# Fitting a minibinder to a streptococcal CRISPR-associated endoribonuclease

A surface that mixes hydrophobic and polar groups sets a binder two tasks: covering the greasy side chains, and compensating any polar group that loses its water. This site on a CRISPR-associated endoribonuclease from Streptococcus posed both, across a helix and the strands beside it.

Target sequence: MQLLIELQKIDQFILPVNYNYLLQSMIYNLLKNKEDLSAQLHERGYQLEDKHFKLFTFSLLQGQYKMRGKRIEFLDKVRFEIRTIDQSILFTIAEALSNLDELRIGRNLVKILNVKIEQKKLTGTSYKIRMISPLVVRSTDPETKKTLYYNPFDMEFKSRIMENLERKYQAYYHKVPTGRFDIEPINFSLKNKFVTRYKGYLITGWRGEFEIRGDAEVLDFLYQVGLGEKNSMGFGMFVIEE

Starting minibinder, 65 residues: MYTEEELDKMLDTLQAMLKILIDMIDAINEGNYSEEERKRRIRAVFKAMTQVIDVINEVEAMKDQ

The two are predicted to dock like this:
């Protein structure tokens, strides 16, 4: 399920360029109106072994902007999208928004213009997609604690995406996904690299277009929860290209 | 006590209710209401959707037992 939100600046709408954590903070504040759901998501999420998954994602803010050094100024309306496989998360956020005229994002107060729920599902087995929040593919060495980020040409890229998909899918459905999942970049360039900072750590992700193939249920699952890692920090959302 | 088939039929009905409520959000936004009346109606529909979700979660919990 998808929640589509339109926001309007009141005075100024200026954020640090690394604003993902401010959007995430705002989402978790909206979830505080359901204390048991908020506590469940903060503490555990969906668990598989020693892994925890929140199974939601969100987009970057979409609208007209100007860059101002290490800050971004949104000039008018912005669009923001949240997706999840978990209806309780989506409806809790939507109800909280319906009780507000204005929303705080960092130091900015913005007007809520519109809130819409969509139930789009993917039914096909092959899509051209465009990332509207970056795709993060990484691993952490258990001994050194060193994190490696993979680009679409790295040999590990597909296997790490598949491992992440399998864990998220099993955490939710309690079974392995069926069939094979495949992903290929379309006109990949190092200019598609996206680097951001989250609580002192650098995160590398990839913008741009990909082709994805797999069973319809698997592709739909990824559409609802996000592709790759760090989904609940605002990574891995994609749209279908025609 | 409910059978699995009875629980599945209950879930189908509850999901159909959610779809009706989602369609009502669109209808209210497209209607000729004052901003205050539109917000009041939207808020009431979202509250109803939350109540339906709470019942869905209870029925799903019964299936896991």
């Amino acid at each position: 399920m998808q929640l589509l939100i339109e926001l309007q600046k009141i005075d100024q709408f200026i954020l640090p360029v690394n604003y993902n954590y401010l959007l995430q903070s705002m989402i978790y504040n909206l979830l505080k109106n359901k204390e048991d759901l908020s506590a469940q998501l903060h503490e555990r999420g969906y668990q598989l072994e020693d892994k925890h998954f929140k199974l939601f994602t969100f987009s970057l803010l979409q609208g007209q902007y100007k860059m101002r050094g290490k800050r971004i100024e949104f000039l008018d309306k912005v669009r923001f999208e949240i997706r999840t496989i978990d209806q309780s998360i989506l409806f809790t956020i939507a109800e909280a928004l319906s009780n507000l005229d204005e929303l705080r994002i960092g130091r900015n107060l913005v007007k809520i213009l519109n809130v819409k729920i969509e139930q789009k599902k993917l039914t096909g087995t092959s899509y051209k997609i465009r990332m509207i929040s970056p795709l993060v593919v990484r691993s952490t060495d258990p001994e050194t604690k060193k994190t490696l980020y993979y680009n679409p040409f790295d040999m590990e890229f597909k296997s790490r995406i598949m491992e992440n998909l399998e864990r998220k899918y099993q955490a939710y459905y309690h079974k392995v996904p069926t069939g094979r999942f495949d992903i290929e970049p379309i006109n990949f360039s190092l200019k598609n690299k996206f680097v951001t900072r989250y609580k002192g750590y650098l995160i590398t992700g990839w913008r741009g277009e990909f082709e994805i193939r797999g069973d319809a249920e698997v592709l739909d699952f990824l559409y609802q929860v996000g592709l790759g890692e760090k989904n609940s920090m605002g990574f891995g959302m994609f749209v279908i290209e025609e | 006590m409910y059978t699995e088939e009875e629980l599945d039929k209950m879930l189908d009905t509850l999901q159909a209710m959610l779809k009706i409520l989602i369609d009502m959000i669109d209808a209210i936004n497209e209607g000729n209401y004052s901003e205050e009346e539109r917000k009041r109606r939207i808020r009431a529909v979202f509250k109803a959707m939350t109540q339906v979700i709470d019942v869905i979660n209870e029925v799903e919990a019964m299936k896991d037992q």

All structures and rankings here were computed, and none was checked by experiment. Each variant was built on the current lead, initially the starting design, and compared with it. Changes always refer to binder residues.

## Q15S+L18V+D26S

On the binder's first helix, L18 rested against target F91, while Q15 and D26 grazed target Q87 and K116, respectively. The variant ranked about level with the lead and was set aside. V18 still reached the aromatic ring, and neither serine held a steady contact, suggesting that little of importance had been removed.

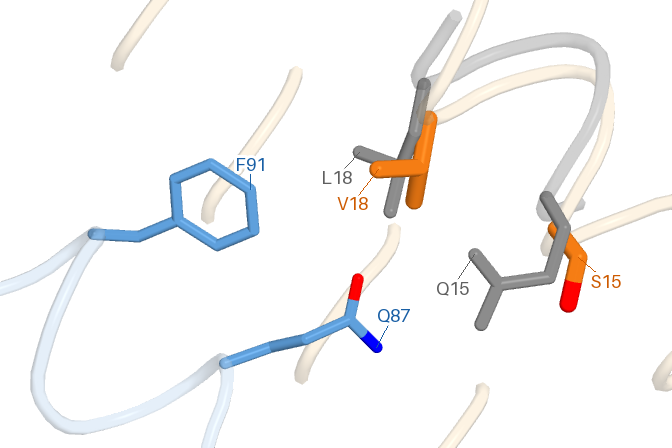
L18V and Q15S near target Q87 and F91, with old side chains in gray, new ones in orange and target residues in blue. These views use one predicted model apiece and draw its polar contacts as dashes; the discussion ignores those that don't recur across predictions.

## M49W

M49, on the binder's second helix, lay against target F91 and I117. With tryptophan there, predicted affinity decreased. The binder could not be placed reliably, so the cause is uncertain, but a rigid indole may have been too bulky for the space a flexible methionine had filled.

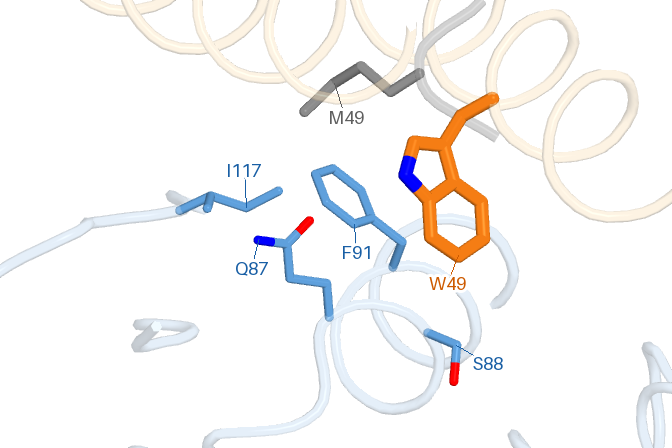
M49W with target Q87, S88, F91 and I117.

## Q15I+N29Q+F46L

Binder F46, on the second helix, covered target A94, E95, S98 and I117. Binder Q15 only brushed target Q87, as binder N29 did target N114 and V115. This combination ranked lower. No dependable model of the complex emerged, and the loss could not be assigned to any one change.

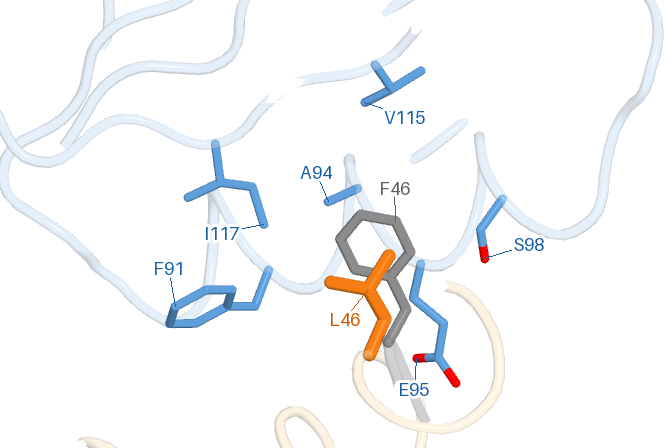
F46L among target F91, A94, E95, S98, V115 and I117.

## I22A

From the first helix, binder I22 reached target F91, I117 and Q119. Shortening it to alanine decreased predicted affinity and left the binding geometry uncertain. A lone methyl group probably could not cover the hydrophobic surface between the target's helix and strand.

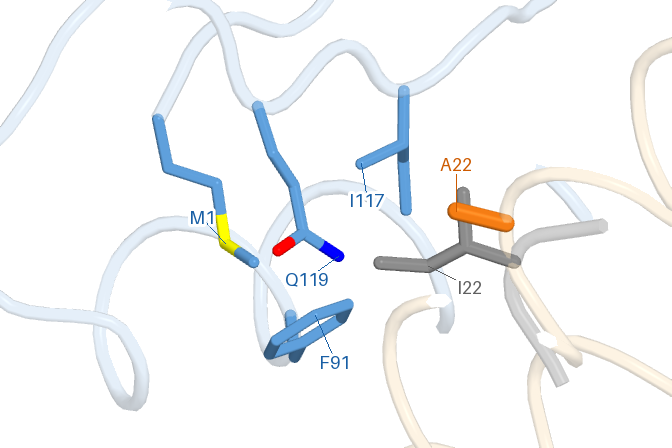
I22A with target M1, F91, I117 and Q119.

## R43Q

Binder R43, on the second helix, leaned on target N99. Glutamine left the ranking essentially unchanged and was not kept. Q43 lay against target S98 and hydrogen-bonded to its backbone, so one polar contact may simply have stood in for another.

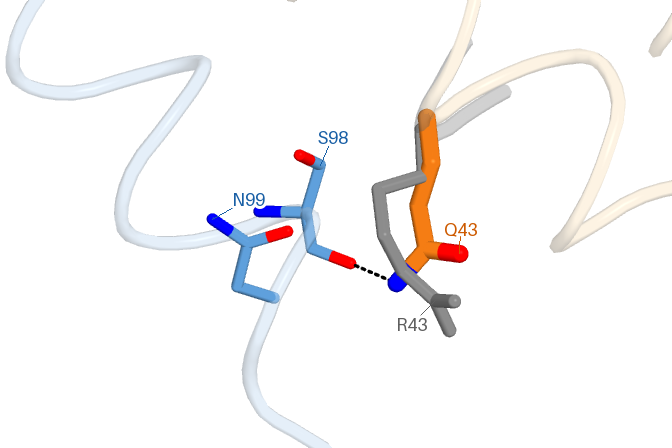
R43Q beside target S98 and N99.

## K19R+I25V+F46L

On the binder's first helix, K19 made glancing contact with target Q119, and I25 with target V115. They were changed together with binder F46, which sat over the patch around target A94 and E95. The variant ranked below the current lead, with no trustworthy bound arrangement. F46L had now appeared in two unfavorable combinations, but neither separated its effect from those of its partners.

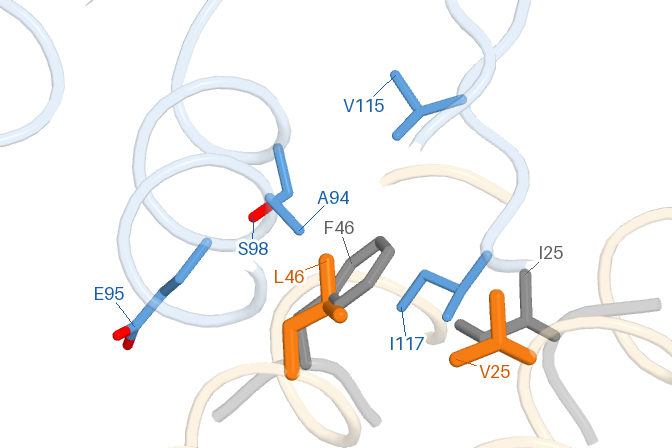
F46L and I25V with target A94, E95, S98, V115 and I117.

## K47R

Binder K47, on the second helix, only skimmed target E95. Predicted affinity held steady with arginine, and the lead stayed the same. R47 was just as peripheral, which may explain the indifference. A salt bridge appeared between binder R43 and target D101, without evident benefit.

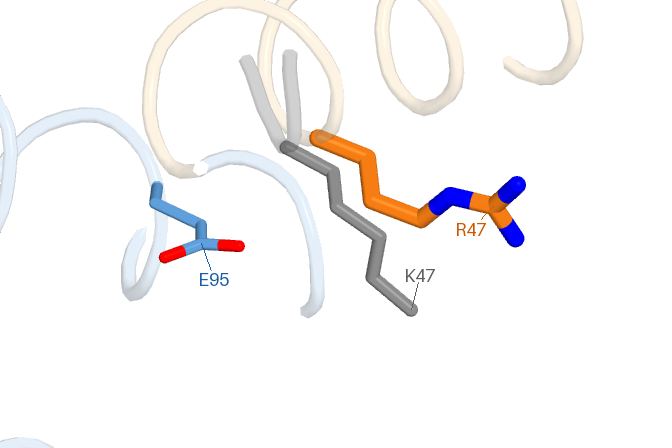
K47R near target E95.

## L18A+M49Y+I53H

All three original binder residues touched target F91; M49 also met target I117, and I53, on the second helix, met target S88. Changing them together lowered the rank. The complex was too uncertain for contacts to be read. Aromatic bulk at position 49 could have hurt, as with tryptophan, although the other changes may have contributed.

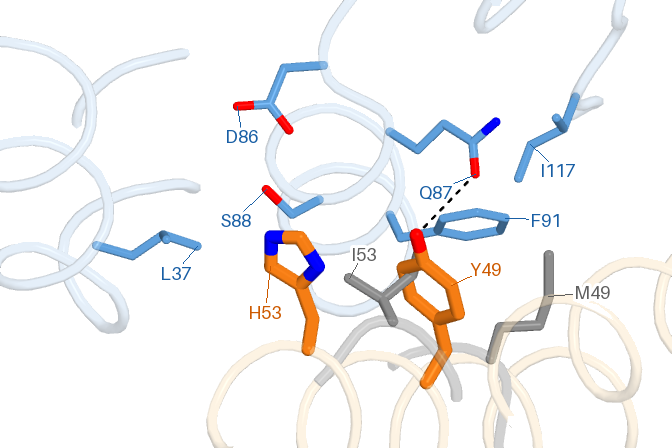
I53H and M49Y with target L37, D86, Q87, S88, F91 and I117.

## L18M+F46H+D54P

Binder L18 touched target F91, binder F46 covered the patch around target A94, and binder D54 formed a salt bridge with target K34. Predicted affinity decreased, and no convincing placement was found. Proline may have distorted the second helix while removing that bridge, and histidine brought polarity to a partly hydrophobic patch, but neither effect was isolated.

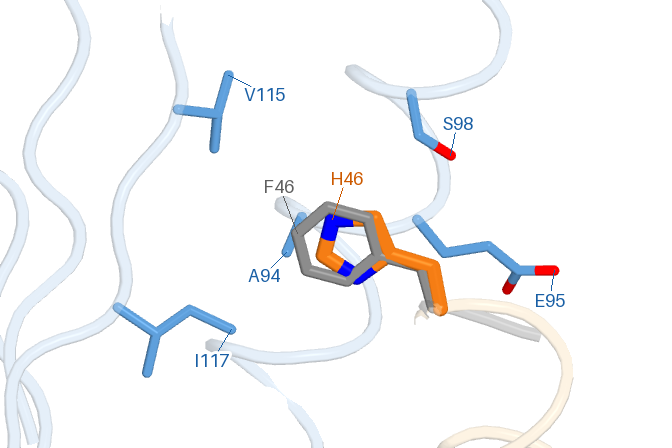
F46H with target A94, E95, S98, V115 and I117.

## L18T

Here binder L18, a neighbor of target F91, was changed alone. The variant ranked about the same and was not carried forward. T18 lost the ring contact and merely grazed target Q87, to which binder Q15 gained a hydrogen bond. Either leucine had contributed little or the new bond offset its loss.

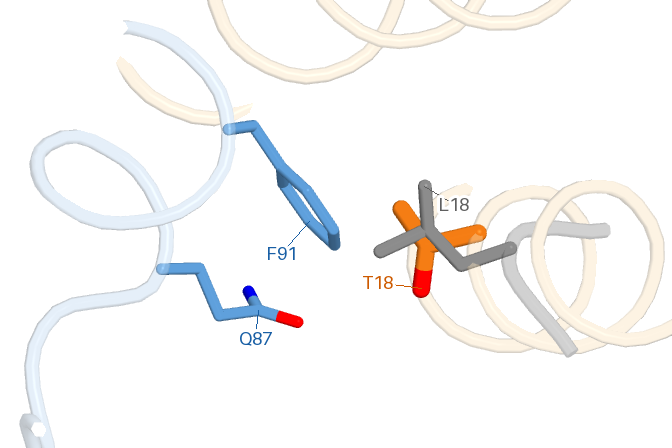
L18T beside target Q87 and F91.

## I22Q

Glutamine replaced the binder isoleucine that met target F91, I117 and Q119. The result ranked lower, and its binding mode remained unresolved. Together with the alanine variant, this suggested that position 22 needed both bulk and hydrophobic character.

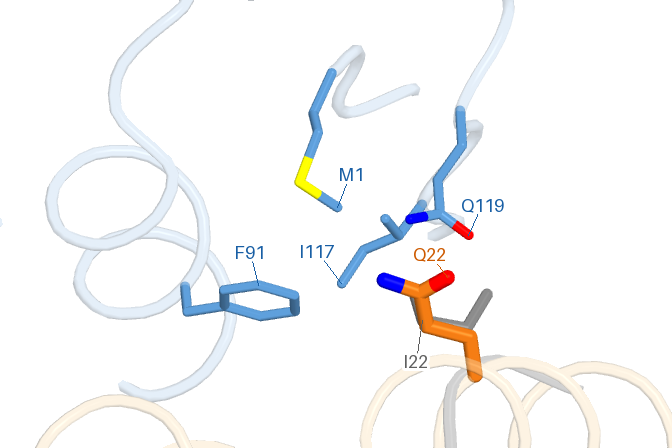
I22Q, overlaid on the current lead's pose, with target M1, F91, I117 and Q119.

## I53N

Binder I53 pressed against target S88 and F91. With asparagine, predicted affinity increased greatly, and this variant became the current lead. N53 hydrogen-bonded to target Q87 and S88 while staying against F91, although binder I22 lost its contact with that ring. The amide probably satisfied polar groups that isoleucine could only cover. Histidine had also offered polarity here, but in a larger side chain and alongside other changes.

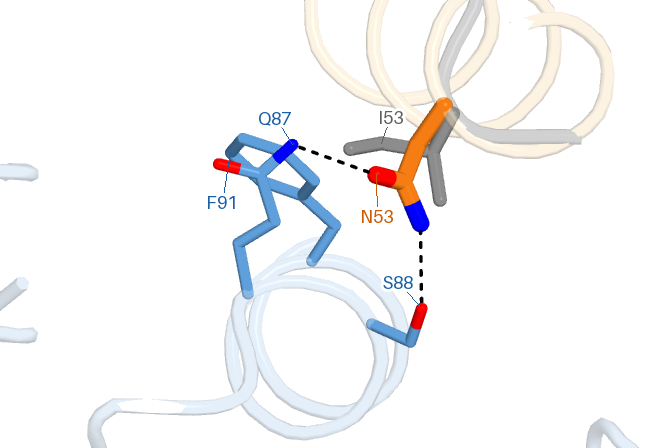
I53N with target Q87, S88 and F91.

## K39R+K47R+A48G

On the binder's second helix, K39 formed a salt bridge with target D101, K47 brushed target E95, and A48 had no lasting target contact. There was no appreciable shift in rank, so the I53N design remained the lead. R39 preserved the bridge, R47 stayed marginal and G48 made no steady contact, consistent with largely unaltered interface chemistry.

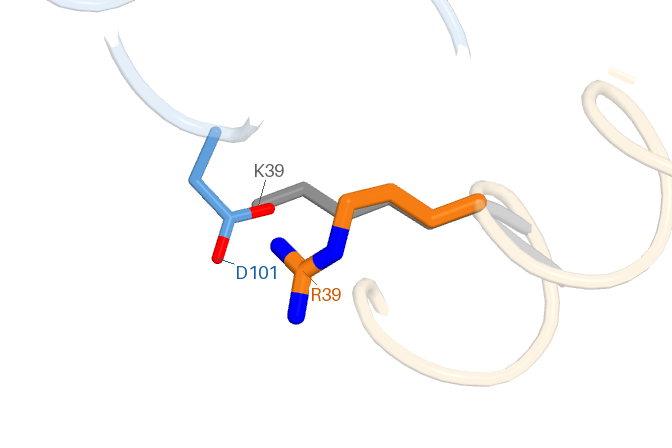
K39R opposite target D101.

## M49L

Binder M49 still lay against target F91 and I117. The leucine variant ranked higher and took over as the current lead, retaining I53N. L49 touched only target F91, so added contacts did not explain the gain. Leucine favors helices and has less flexibility to lose on binding, and it may have fitted where the large aromatics could not.

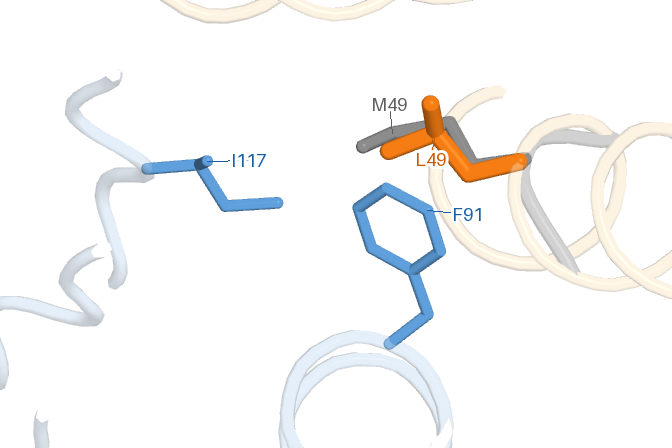
M49L beside target F91 and I117.

## L18V+F46L+I56V

In the current lead, binder L18 touched target F91, and binder F46 spanned target A94, E95, S98, V115 and I117. Binder I56, on the second helix, grazed target Q87. Predicted affinity increased, and all three changes were kept.

V18 and V56 retained their predecessors' contacts, while L46 covered only target A94 and E95. Elsewhere, binder Q15 gained a hydrogen bond to target Q87, binder R38 gained one to the backbone of target L113, and binder I22 reached target M1. A salt bridge between binder D26 and target K116 was lost.

The smaller side chains may have let the helices settle differently, though no single change can take the credit. F46L had earlier appeared in lower-ranking variants, so either its partners caused those losses or its effect depended on its surroundings, which now included N53 and L49.

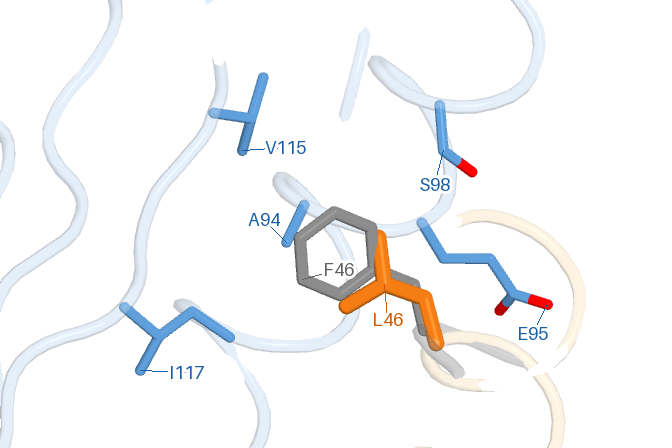
F46L with target A94, E95, S98, V115 and I117.

## The final design: L18V+F46L+M49L+I53N+I56V

This last variant was the best overall. It ranked far higher than the start, and its interface was modelled with confidence.

Final sequence: MYTEEELDKMLDTLQAMVKILIDMIDAINEGNYSEEERKRRIRAVLKALTQVNDVVNEVEAMKDQ

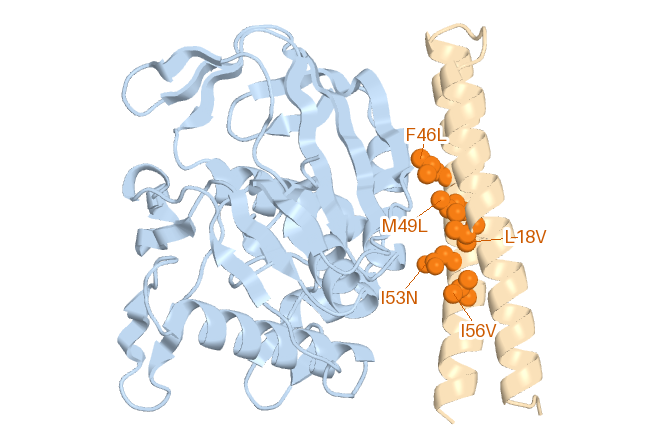
The final complex, with the target in pale blue, the binder in pale orange and side chains that differ from the start as orange spheres.

## What this target wants from a binder

The predictions favored aliphatic side chains around target F91. Binder position 22 did best with isoleucine and position 49 with leucine, while position 18 tolerated valine or threonine. Leucine at 46 suited target A94 and E95 in the final combination. The clearest preference was for asparagine at 53, which touched target F91 while hydrogen-bonding to target Q87 and S88.

Polar contacts surrounded this core in the final model, though their individual worth was not established. Binder E35 and K39 paired with target K111 and D101, respectively, and binder Q15, N29, T50 and N57 hydrogen-bonded to target Q87, N114, E95 and S88. Binder R38 and R43 reached the target's backbone.

The predictions disfavored alanine or glutamine at binder position 22 and tryptophan at 49. Tyrosine at 49, histidine at 46 or 53 and proline at 54 also warranted caution, although they appeared only in combinations.